The starting design is an antibody Fv modelled against a DUF2188 domain-containing protein from Halorhodospira. Every structure and binding effect described here is computed, and however plausible, none has been measured.

Target: MTPQPHKPRLRTTYRLIIEERDNGWEVVFYDEQGRVQHIGNSHSEIAALRSAYFIARYYHYEHDVLMRTRHGDKQLDIETLMQNRRPS

Starting design: VH: QITLKESGPTLVKPTQTLTLTCTFSGFLHSLPREDESWIRQPPGKALEWLALIYWNGGKYNNPSLKSRLTVTKDTSKNQVVLTMTNMDPVDTATYYCARSFFLHLLAYWGQGTLVTVSS VL: DIQMTQSPSSLSTSVGDRVTITCRASQGIGYSTAWYQQKPGKAPKLLIYEEDFRLSGVASRFSGSGSGTDFTFTISSLQPEDVATYFCQQYWRPPVTFGQGTKLEIK

Modelled complex:
Amino acid sequence: MTPQPHKPRLRTTYRLIIEERDNGWEVVFYDEQGRVQHIGNSHSEIAALRSAYFIARYYHYEHDVLMRTRHGDKQLDIETLMQNRRPS
Amino acid sequence: QITLKESGPTLVKPTQTLTLTCTFSGFLHSLPREDESWIRQPPGKALEWLALIYWNGGKYNNPSLKSRLTVTKDTSKNQVVLTMTNMDPVDTATYYCARSFFLHLLAYWGQGTLVTVSS
Amino acid sequence: DIQMTQSPSSLSTSVGDRVTITCRASQGIGYSTAWYQQKPGKAPKLLIYEEDFRLSGVASRFSGSGSGTDFTFTISSLQPEDVATYFCQQYWRPPVTFGQGTKLEIK
Repeated sequence: MTPQPHKPRLRTTYRLIIEERDNGWEVVFYDEQGRVQHIGNSHSEIAALRSAYFIARYYHYEHDVLMRTRHGDKQLDIETLMQNRRPS
Repeated sequence: QITLKESGPTLVKPTQTLTLTCTFSGFLHSLPREDESWIRQPPGKALEWLALIYWNGGKYNNPSLKSRLTVTKDTSKNQVVLTMTNMDPVDTATYYCARSFFLHLLAYWGQGTLVTVSS
Repeated sequence: DIQMTQSPSSLSTSVGDRVTITCRASQGIGYSTAWYQQKPGKAPKLLIYEEDFRLSGVASRFSGSGSGTDFTFTISSLQPEDVATYFCQQYWRPPVTFGQGTKLEIK
């Protein structure tokens, strides 16, 4: 399968991963050495997204976020996604 | 695993200057940039945030105490130092150093040190 | 400054009971509330932030809810090791401020 020519293909590593679990969503951080920190979890997808968003904004990793679901992996544009999902 | 420890005097007389040192040891970089805070808690009372030193050296002091507080960081010694001038008996509290990651969330705390201010 | 008003100031319940603690902000703060547990003689421990996001290692019986000005912290089934004082915190804007705490005891 060929990656889209205009869009970068998925990388082998990402700083932030939002990962679907049996009972909710986990946020995980990887440092430059590949060491992992499990930040936390929520039953709510939106709460996990908010946490990842603030981490990404604070450390400038907005382009370094992966969503991992039972249906596969997708690099997120977390800044755009969270601007469109702000609570009312 | 990160460990934080406060050190300094446990008894201070009114008007004296308190100097507390926070020493870090162990694994310090779970997230790439973490800030250091000082917090105090008078006996039986709420936590009061005192000061923050950002990873890049920027500082923010609680405005209610701003003129009394100085925070410095010595990265070669893994230390953050709080200086608080003109101590008064109302400043009696347990003093904590903490390491905050994003959003001023206080993820890692020292054990605390009780500082008593009395004659 | 944003004031955080917490209730009740103390609470005495039985093992297995559901515990609810509330916190009210003096102005809207979105979801920017955190909850801490402090056991006697120990430093506070961060449990939850951003409404319901639990830090790694925090038991699933701890949860949060709310937005705007009214926030709730819940322990679904109280355990003996949960005896502590619980504090809310706002991080919407500096200075960071805390609720006055709720002392939780077992009957």

Numbering runs sequentially along each chain. Binder residues carry VH or VL, and unprefixed residues belong to the target.

The Fv lies across a target helix and the strand beside it. On the helix, VH F102 rests against F54, I55, Y58 and Y59, while VL E50 and VL E51 form salt bridges with R50. Along the strand, CDR-L2 makes backbone hydrogen bonds to I39 and N41, with VL F53 tucked between strand and helix. CDR-H1 reaches F29, Q37 and Y59. Each round starts from the template, the best design so far.

## Round 1: VL F53T

VL F53T replaces a ring touching V27, I39, G40, N41, A48 and S51. After this change, the binder is predicted to bind far more loosely. No reliable pose emerges, probably because threonine is too small to fill the space between strand and helix.

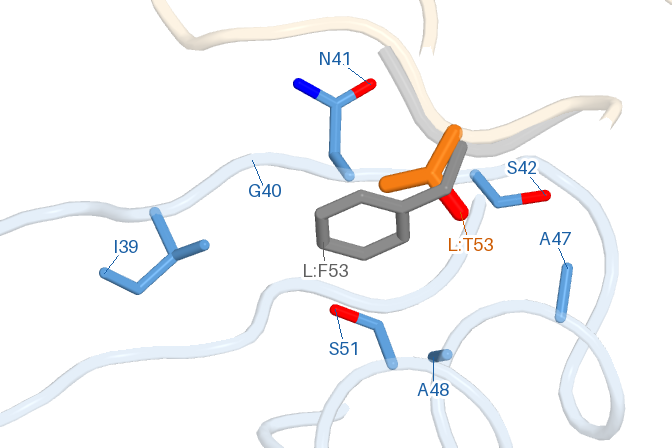
VL F53T laid onto the template's pose near I39, N41 and S51, with the old side chain gray, the new one orange and target residues blue. In every panel, a dashed line is a polar contact in that particular model; the description keeps to bonds found in a majority of the models.

## Round 2: VL S56N

Consider VL S56N, at a serine that touches H38 and pairs backbones with I39. Predicted affinity falls below the template's. Asparagine keeps the backbone bond but lies against I39 instead of H38, and VL Y49 switches its hydrogen bond from S51 to H38. CDR-H1 also loses contacts with Y59 and Y61, so the larger side chain may disturb the wider fit.

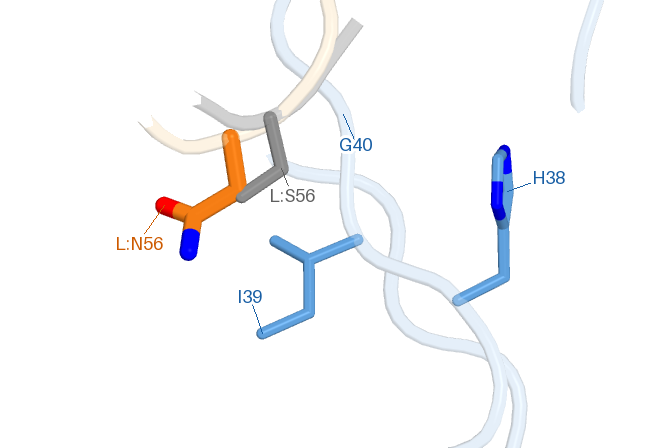
VL S56N beside H38, I39 and G40.

## Round 3: VL Y49H

Framework residue VL Y49 touches and hydrogen-bonds to S51. If VL Y49H goes ahead, the template is expected to remain the better binder. Histidine keeps both interactions, although VH R33 loses its bond to the Y59 backbone. The local contacts do not explain the drop.

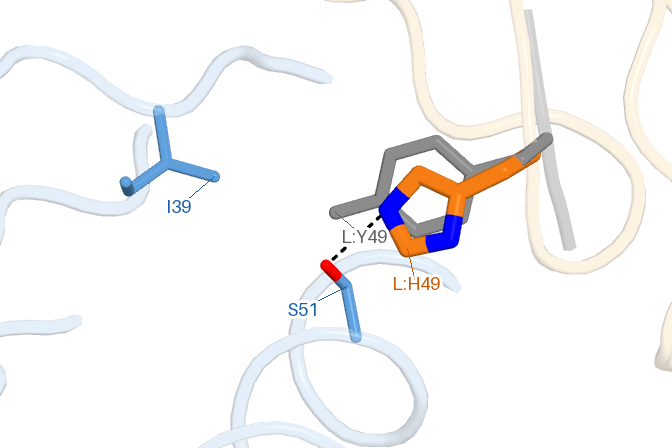
VL Y49H near I39 and S51.

## Round 4: VH F27K

VH F27, in CDR-H1, has no lasting contact with the target. Engineered into the template, VH F27K greatly loosens predicted binding. Lysine only grazes R35, and despite new packing on F54 and Y58 elsewhere, the Y61 contact and hydrogen bonds to Y59 and S51 disappear. The phenylalanine may support the loop's shape from within.

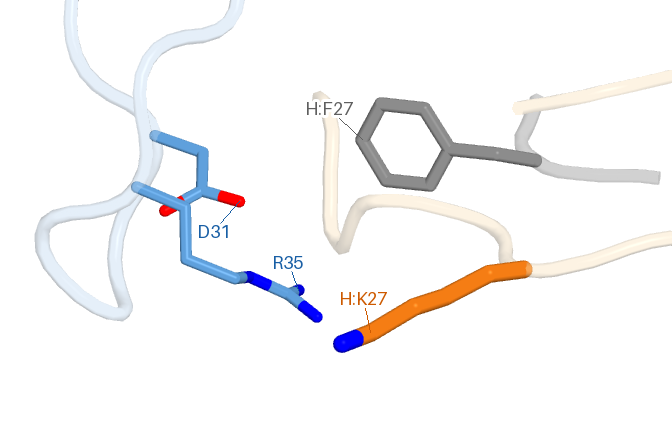
VH F27K near D31 and R35.

## Round 5: Across the VH loops

VH S30L, VH R33K, VH W55D and VH F102Y come together. The serine brushes F29 and Q37, the arginine bonds to the Y59 backbone, the tryptophan grazes Y58, and the phenylalanine lies along the helix. After these changes, the binder is predicted to bind more loosely.

VH L30 meets Q37, but VH K33 loses the hydrogen bond, VH D55 makes no stable contact, and VH Y102 retains only F54. A loss of packing on the helix is a plausible cause.

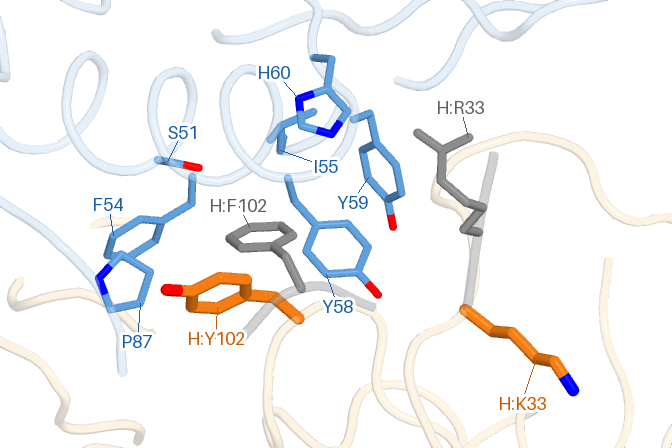
VH F102Y and VH R33K near F54, I55, Y58 and Y59.

## Round 6: VH S30L

Consider VH S30L alone, replacing the serine that brushes F29 and Q37. Predicted affinity rises, and this variant becomes the template. Leucine settles against F29, R35, V36 and Q37, probably burying surface that serine leaves open. Meanwhile, VH R33 moves its hydrogen bond from the Y59 backbone to that of Y58. The previous round's loss therefore seems to stem from its other changes.

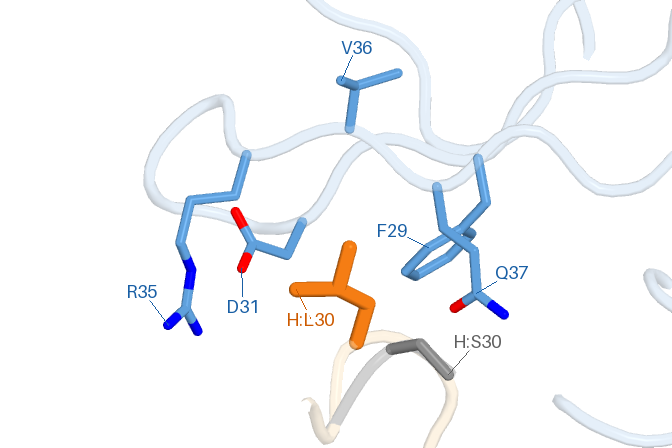
VH S30L beside F29, R35, V36 and Q37.

## Round 7: CDR-H3, CDR-L2 and CDR-L3

This round combines VH L103T, VH L105I, VL L55H and VL W92E. In the template, VH L103 grazes Y58, VL L55 grazes I39 and G40, and the other two have no lasting contact. If these changes go ahead, the template is predicted to be outperformed, so all four carry forward.

The pose shifts. VH T103 hydrogen-bonds to Y58 and VH I105 meets F54, while VL H55 only brushes I39 and VL E92 stays clear. VH F101 and VH F102 gain H38, and VL Y31 bonds to R50, as CDR-H1 gives up some packing. A better-seated CDR-H3 may explain the gain, though no change is tested alone.

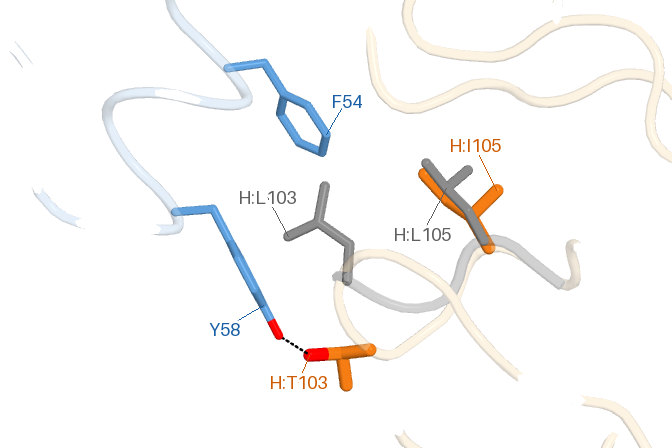
VH L103T and VH L105I near F54 and Y58, with the old binder laid onto the new pose.

## Round 8: Both sides of the interface

The changes are VH D35M, VH F101K, VL Y49W and VL F53Y. The old residues respectively graze Y58, rest on H38, graze F54 and fill the gap between strand and helix. Engineered into the template, the set sharply loosens modelled binding.

In a shifted pose, VL Y53 hydrogen-bonds to H38 and VL W49 meets F54, but VH M35 leaves the target and VH K101 trades H38 for Y58. VH F102 loses Y59, VH I105 loses F54, and VH R33 approaches the similarly charged R57. Repulsion and lost packing may outweigh the new contacts.

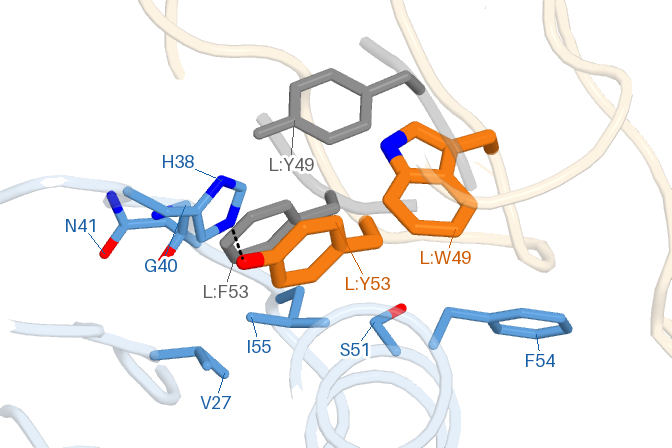
VL F53Y and VL Y49W near V27, H38, S51 and F54.

## Round 9: Across the VL loops

VL E50D and VL Y91F alter two residues resting on F54, and VL F53Y alters the ring against V27, G40, N41, S51 and I55. After these changes, the binder is expected to bind much more loosely. No dependable pose is found. Each swap is conservative, but together they may spoil a close fit, perhaps by crowding a hydroxyl between strand and helix.

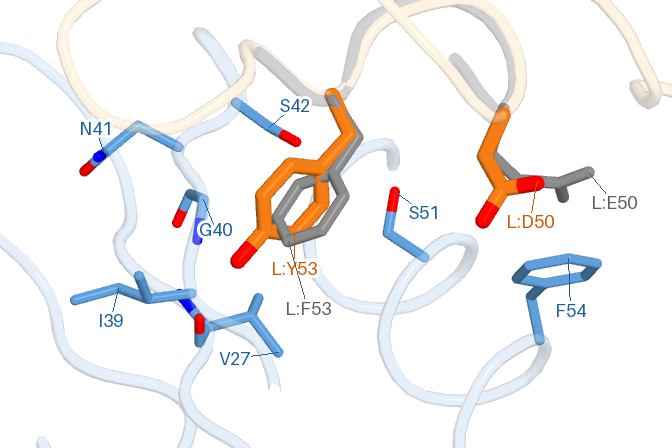
VL F53Y and VL E50D laid onto the template's pose near V27, N41, S51 and F54.

## Round 10: Strand and helix contacts

Consider VH L31I, VH F102R, VL Y31R and VL F53V. The old residues contact, in order, Q37, the helix and H38, R50, and the gap beside G40. Predicted affinity drops steeply, and the binder cannot be placed with confidence. Losing two packed rings and putting a positive charge near R50 could both contribute.

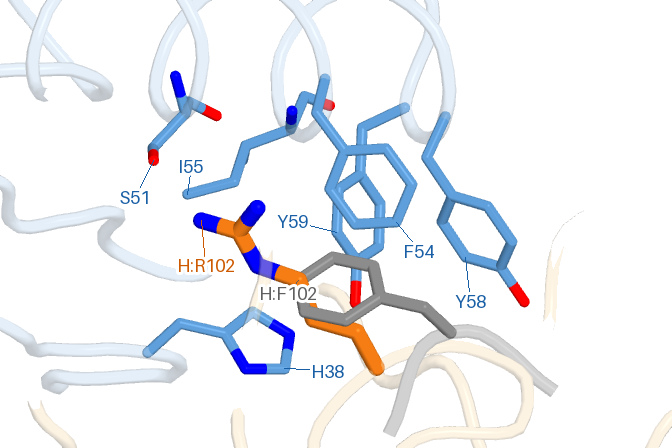
VH F102R laid onto the template's pose near H38, F54, I55, Y58 and Y59.

## Round 11: CDR-H3, CDR-L1 and CDR-L2

VH F102Y alters the ring on the helix, VL E51A replaces the salt-bridge partner of R50, and VH A107G and VL T33L affect residues without lasting target contact. If these go ahead, the template is expected to be by far the better binder. The pose is uncertain. The missing charge and a hydroxyl in a largely nonpolar patch are plausible causes, as is altered loop support.

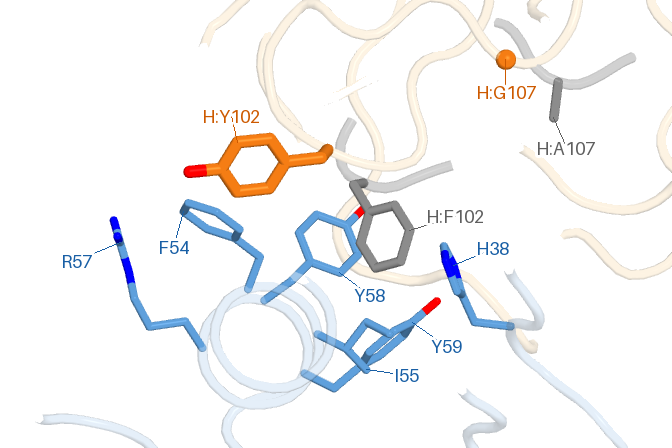
VH F102Y and VH A107G with H38, F54, Y58 and Y59.

## Round 12: CDR-L1 and CDR-L2

VL Y31W and VL E51W replace the polar partners of R50, while VL F53Q replaces the ring between strand and helix. Built into the template, the trio greatly loosens predicted binding. No trustworthy pose results. Tryptophan cannot supply the salt bridge, and glutamine is probably a poor match for V27 and I55.

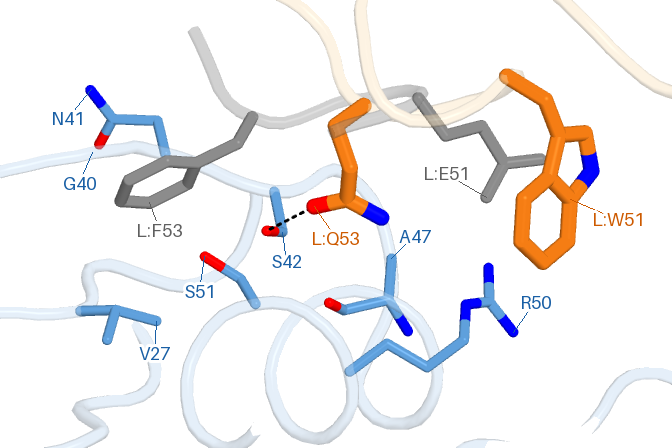
VL F53Q and VL E51W near V27, N41, R50 and S51.

## Round 13: VH F102Y, VL E51A and VL R93S

VH F102Y and VL E51A again alter the helix-bound ring and the partner of R50, now with VL R93S, at a position off the interface. After these changes, the binder is predicted to bind far more loosely. The pose is again unresolved. The resemblance to round 11 points to the shared pair, without separating their effects.

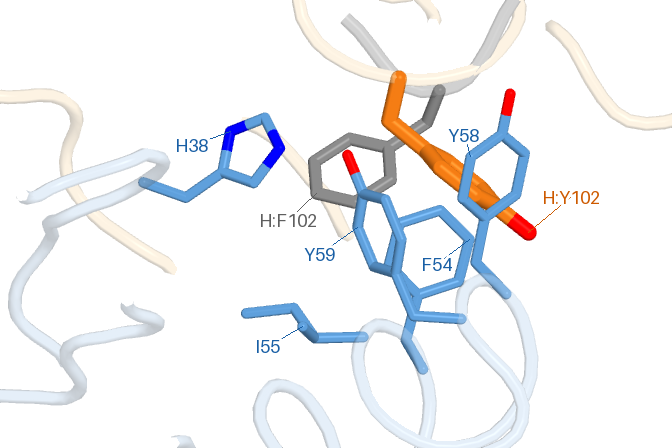
VH F102Y laid onto the template's pose near H38, F54, I55, Y58 and Y59.

## Round 14: VH H29F

Consider VH H29F, at a CDR-H1 position with no stable target contact. Predicted affinity is about the same, and the template stays. Phenylalanine merely skims R35, and VL Y31 loses its hydrogen bond to R50. The new ring probably buries too little to matter.

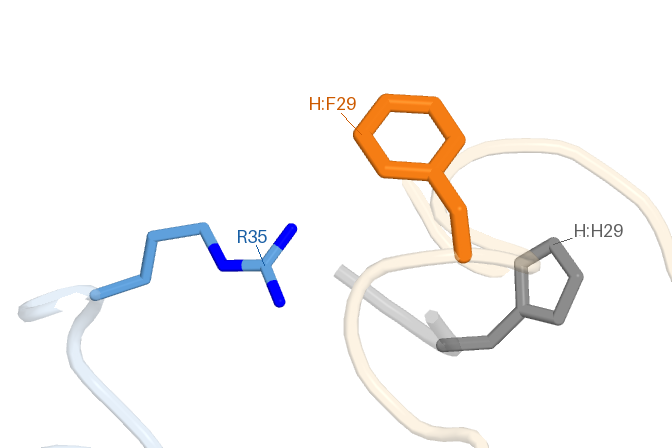
VH H29F near R35, with the old binder laid onto the new pose.

## Round 15: CDR-H3 and the VL framework

VH F101L, VH T103D and VL Y49K replace a ring on H38, the hydrogen-bond partner of Y58 and a tyrosine grazing F54. If they go ahead, the template is predicted to bind much better than the variant. With no reliable pose, the cause is unclear, though burying new charges beside the helix's aromatic residues may be costly.

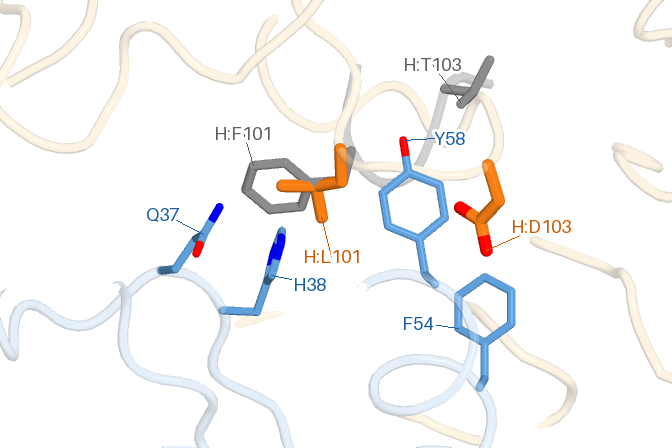
VH F101L and VH T103D laid onto the template's pose near Q37, H38, F54 and Y58.

## Round 16: CDR-H2 and CDR-L2

VH Y54E and VH G57D affect positions with no lasting target contact. VL R54L replaces an arginine that touches N41 and H43, pairing backbones with the first and hydrogen-bonding to the second. Engineered into the template, these changes tighten predicted binding, and all three are kept.

VL L54 retains the N41 backbone bond and rests on H43 without the hydrogen bond. Neither new acid engages the target, and VL Y31 loses its bond to R50. The contacts do not explain the gain, though a more negative binder might suit the target's arginines.

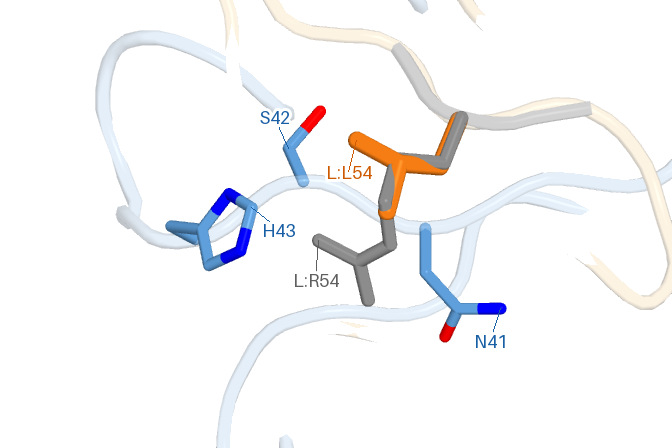
VL R54L beside N41, S42 and H43.

## The resulting design

The best design is the round 16 variant, predicted with a confident interface to bind far better than the start. It carries VH S30L, VH Y54E, VH G57D, VH L103T, VH L105I, VL R54L, VL L55H and VL W92E.

Final design: VH: QITLKESGPTLVKPTQTLTLTCTFSGFLHLLPREDESWIRQPPGKALEWLALIEWNDGKYNNPSLKSRLTVTKDTSKNQVVLTMTNMDPVDTATYYCARSFFTHILAYWGQGTLVTVSS VL: DIQMTQSPSSLSTSVGDRVTITCRASQGIGYSTAWYQQKPGKAPKLLIYEEDFLHSGVASRFSGSGSGTDFTFTISSLQPEDVATYFCQQYERPPVTFGQGTKLEIK

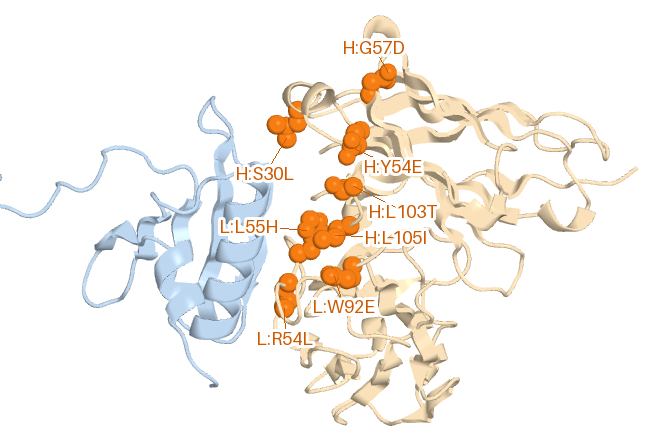
The whole final complex, with the target pale blue, the binder pale orange and side chains that differ from the start as orange spheres.

## What the target wants

The predictions favor two phenylalanines, VL F53 between strand and helix and VH F102 against H38, F54, I55, Y58 and Y59. Every variant replacing either is predicted to fare worse, even with tyrosine, although only VL F53T is tested alone.

Around these rings, the favored design surrounds F54 with VH I105, VL E50 and VL Y91, offers Y58 a small hydrogen-bonding side chain in VH T103, and meets R50 with acidic VL E51 and aromatic VL Y31. Along the strand, it places hydrophobic VH L30 by Q37, the VH F101 ring on H38 and the VL L54 backbone against N41. VL D52 and the nearby framework backbone add hydrogen bonds to H43.

The predictions argue against lysine for VH F27, despite that ring's lack of target contact, and against histidine for VL Y49 or asparagine for VL S56. On the weaker evidence of combined changes, they also favor keeping the R50 salt bridge and avoiding new charges at VH positions 101 to 103.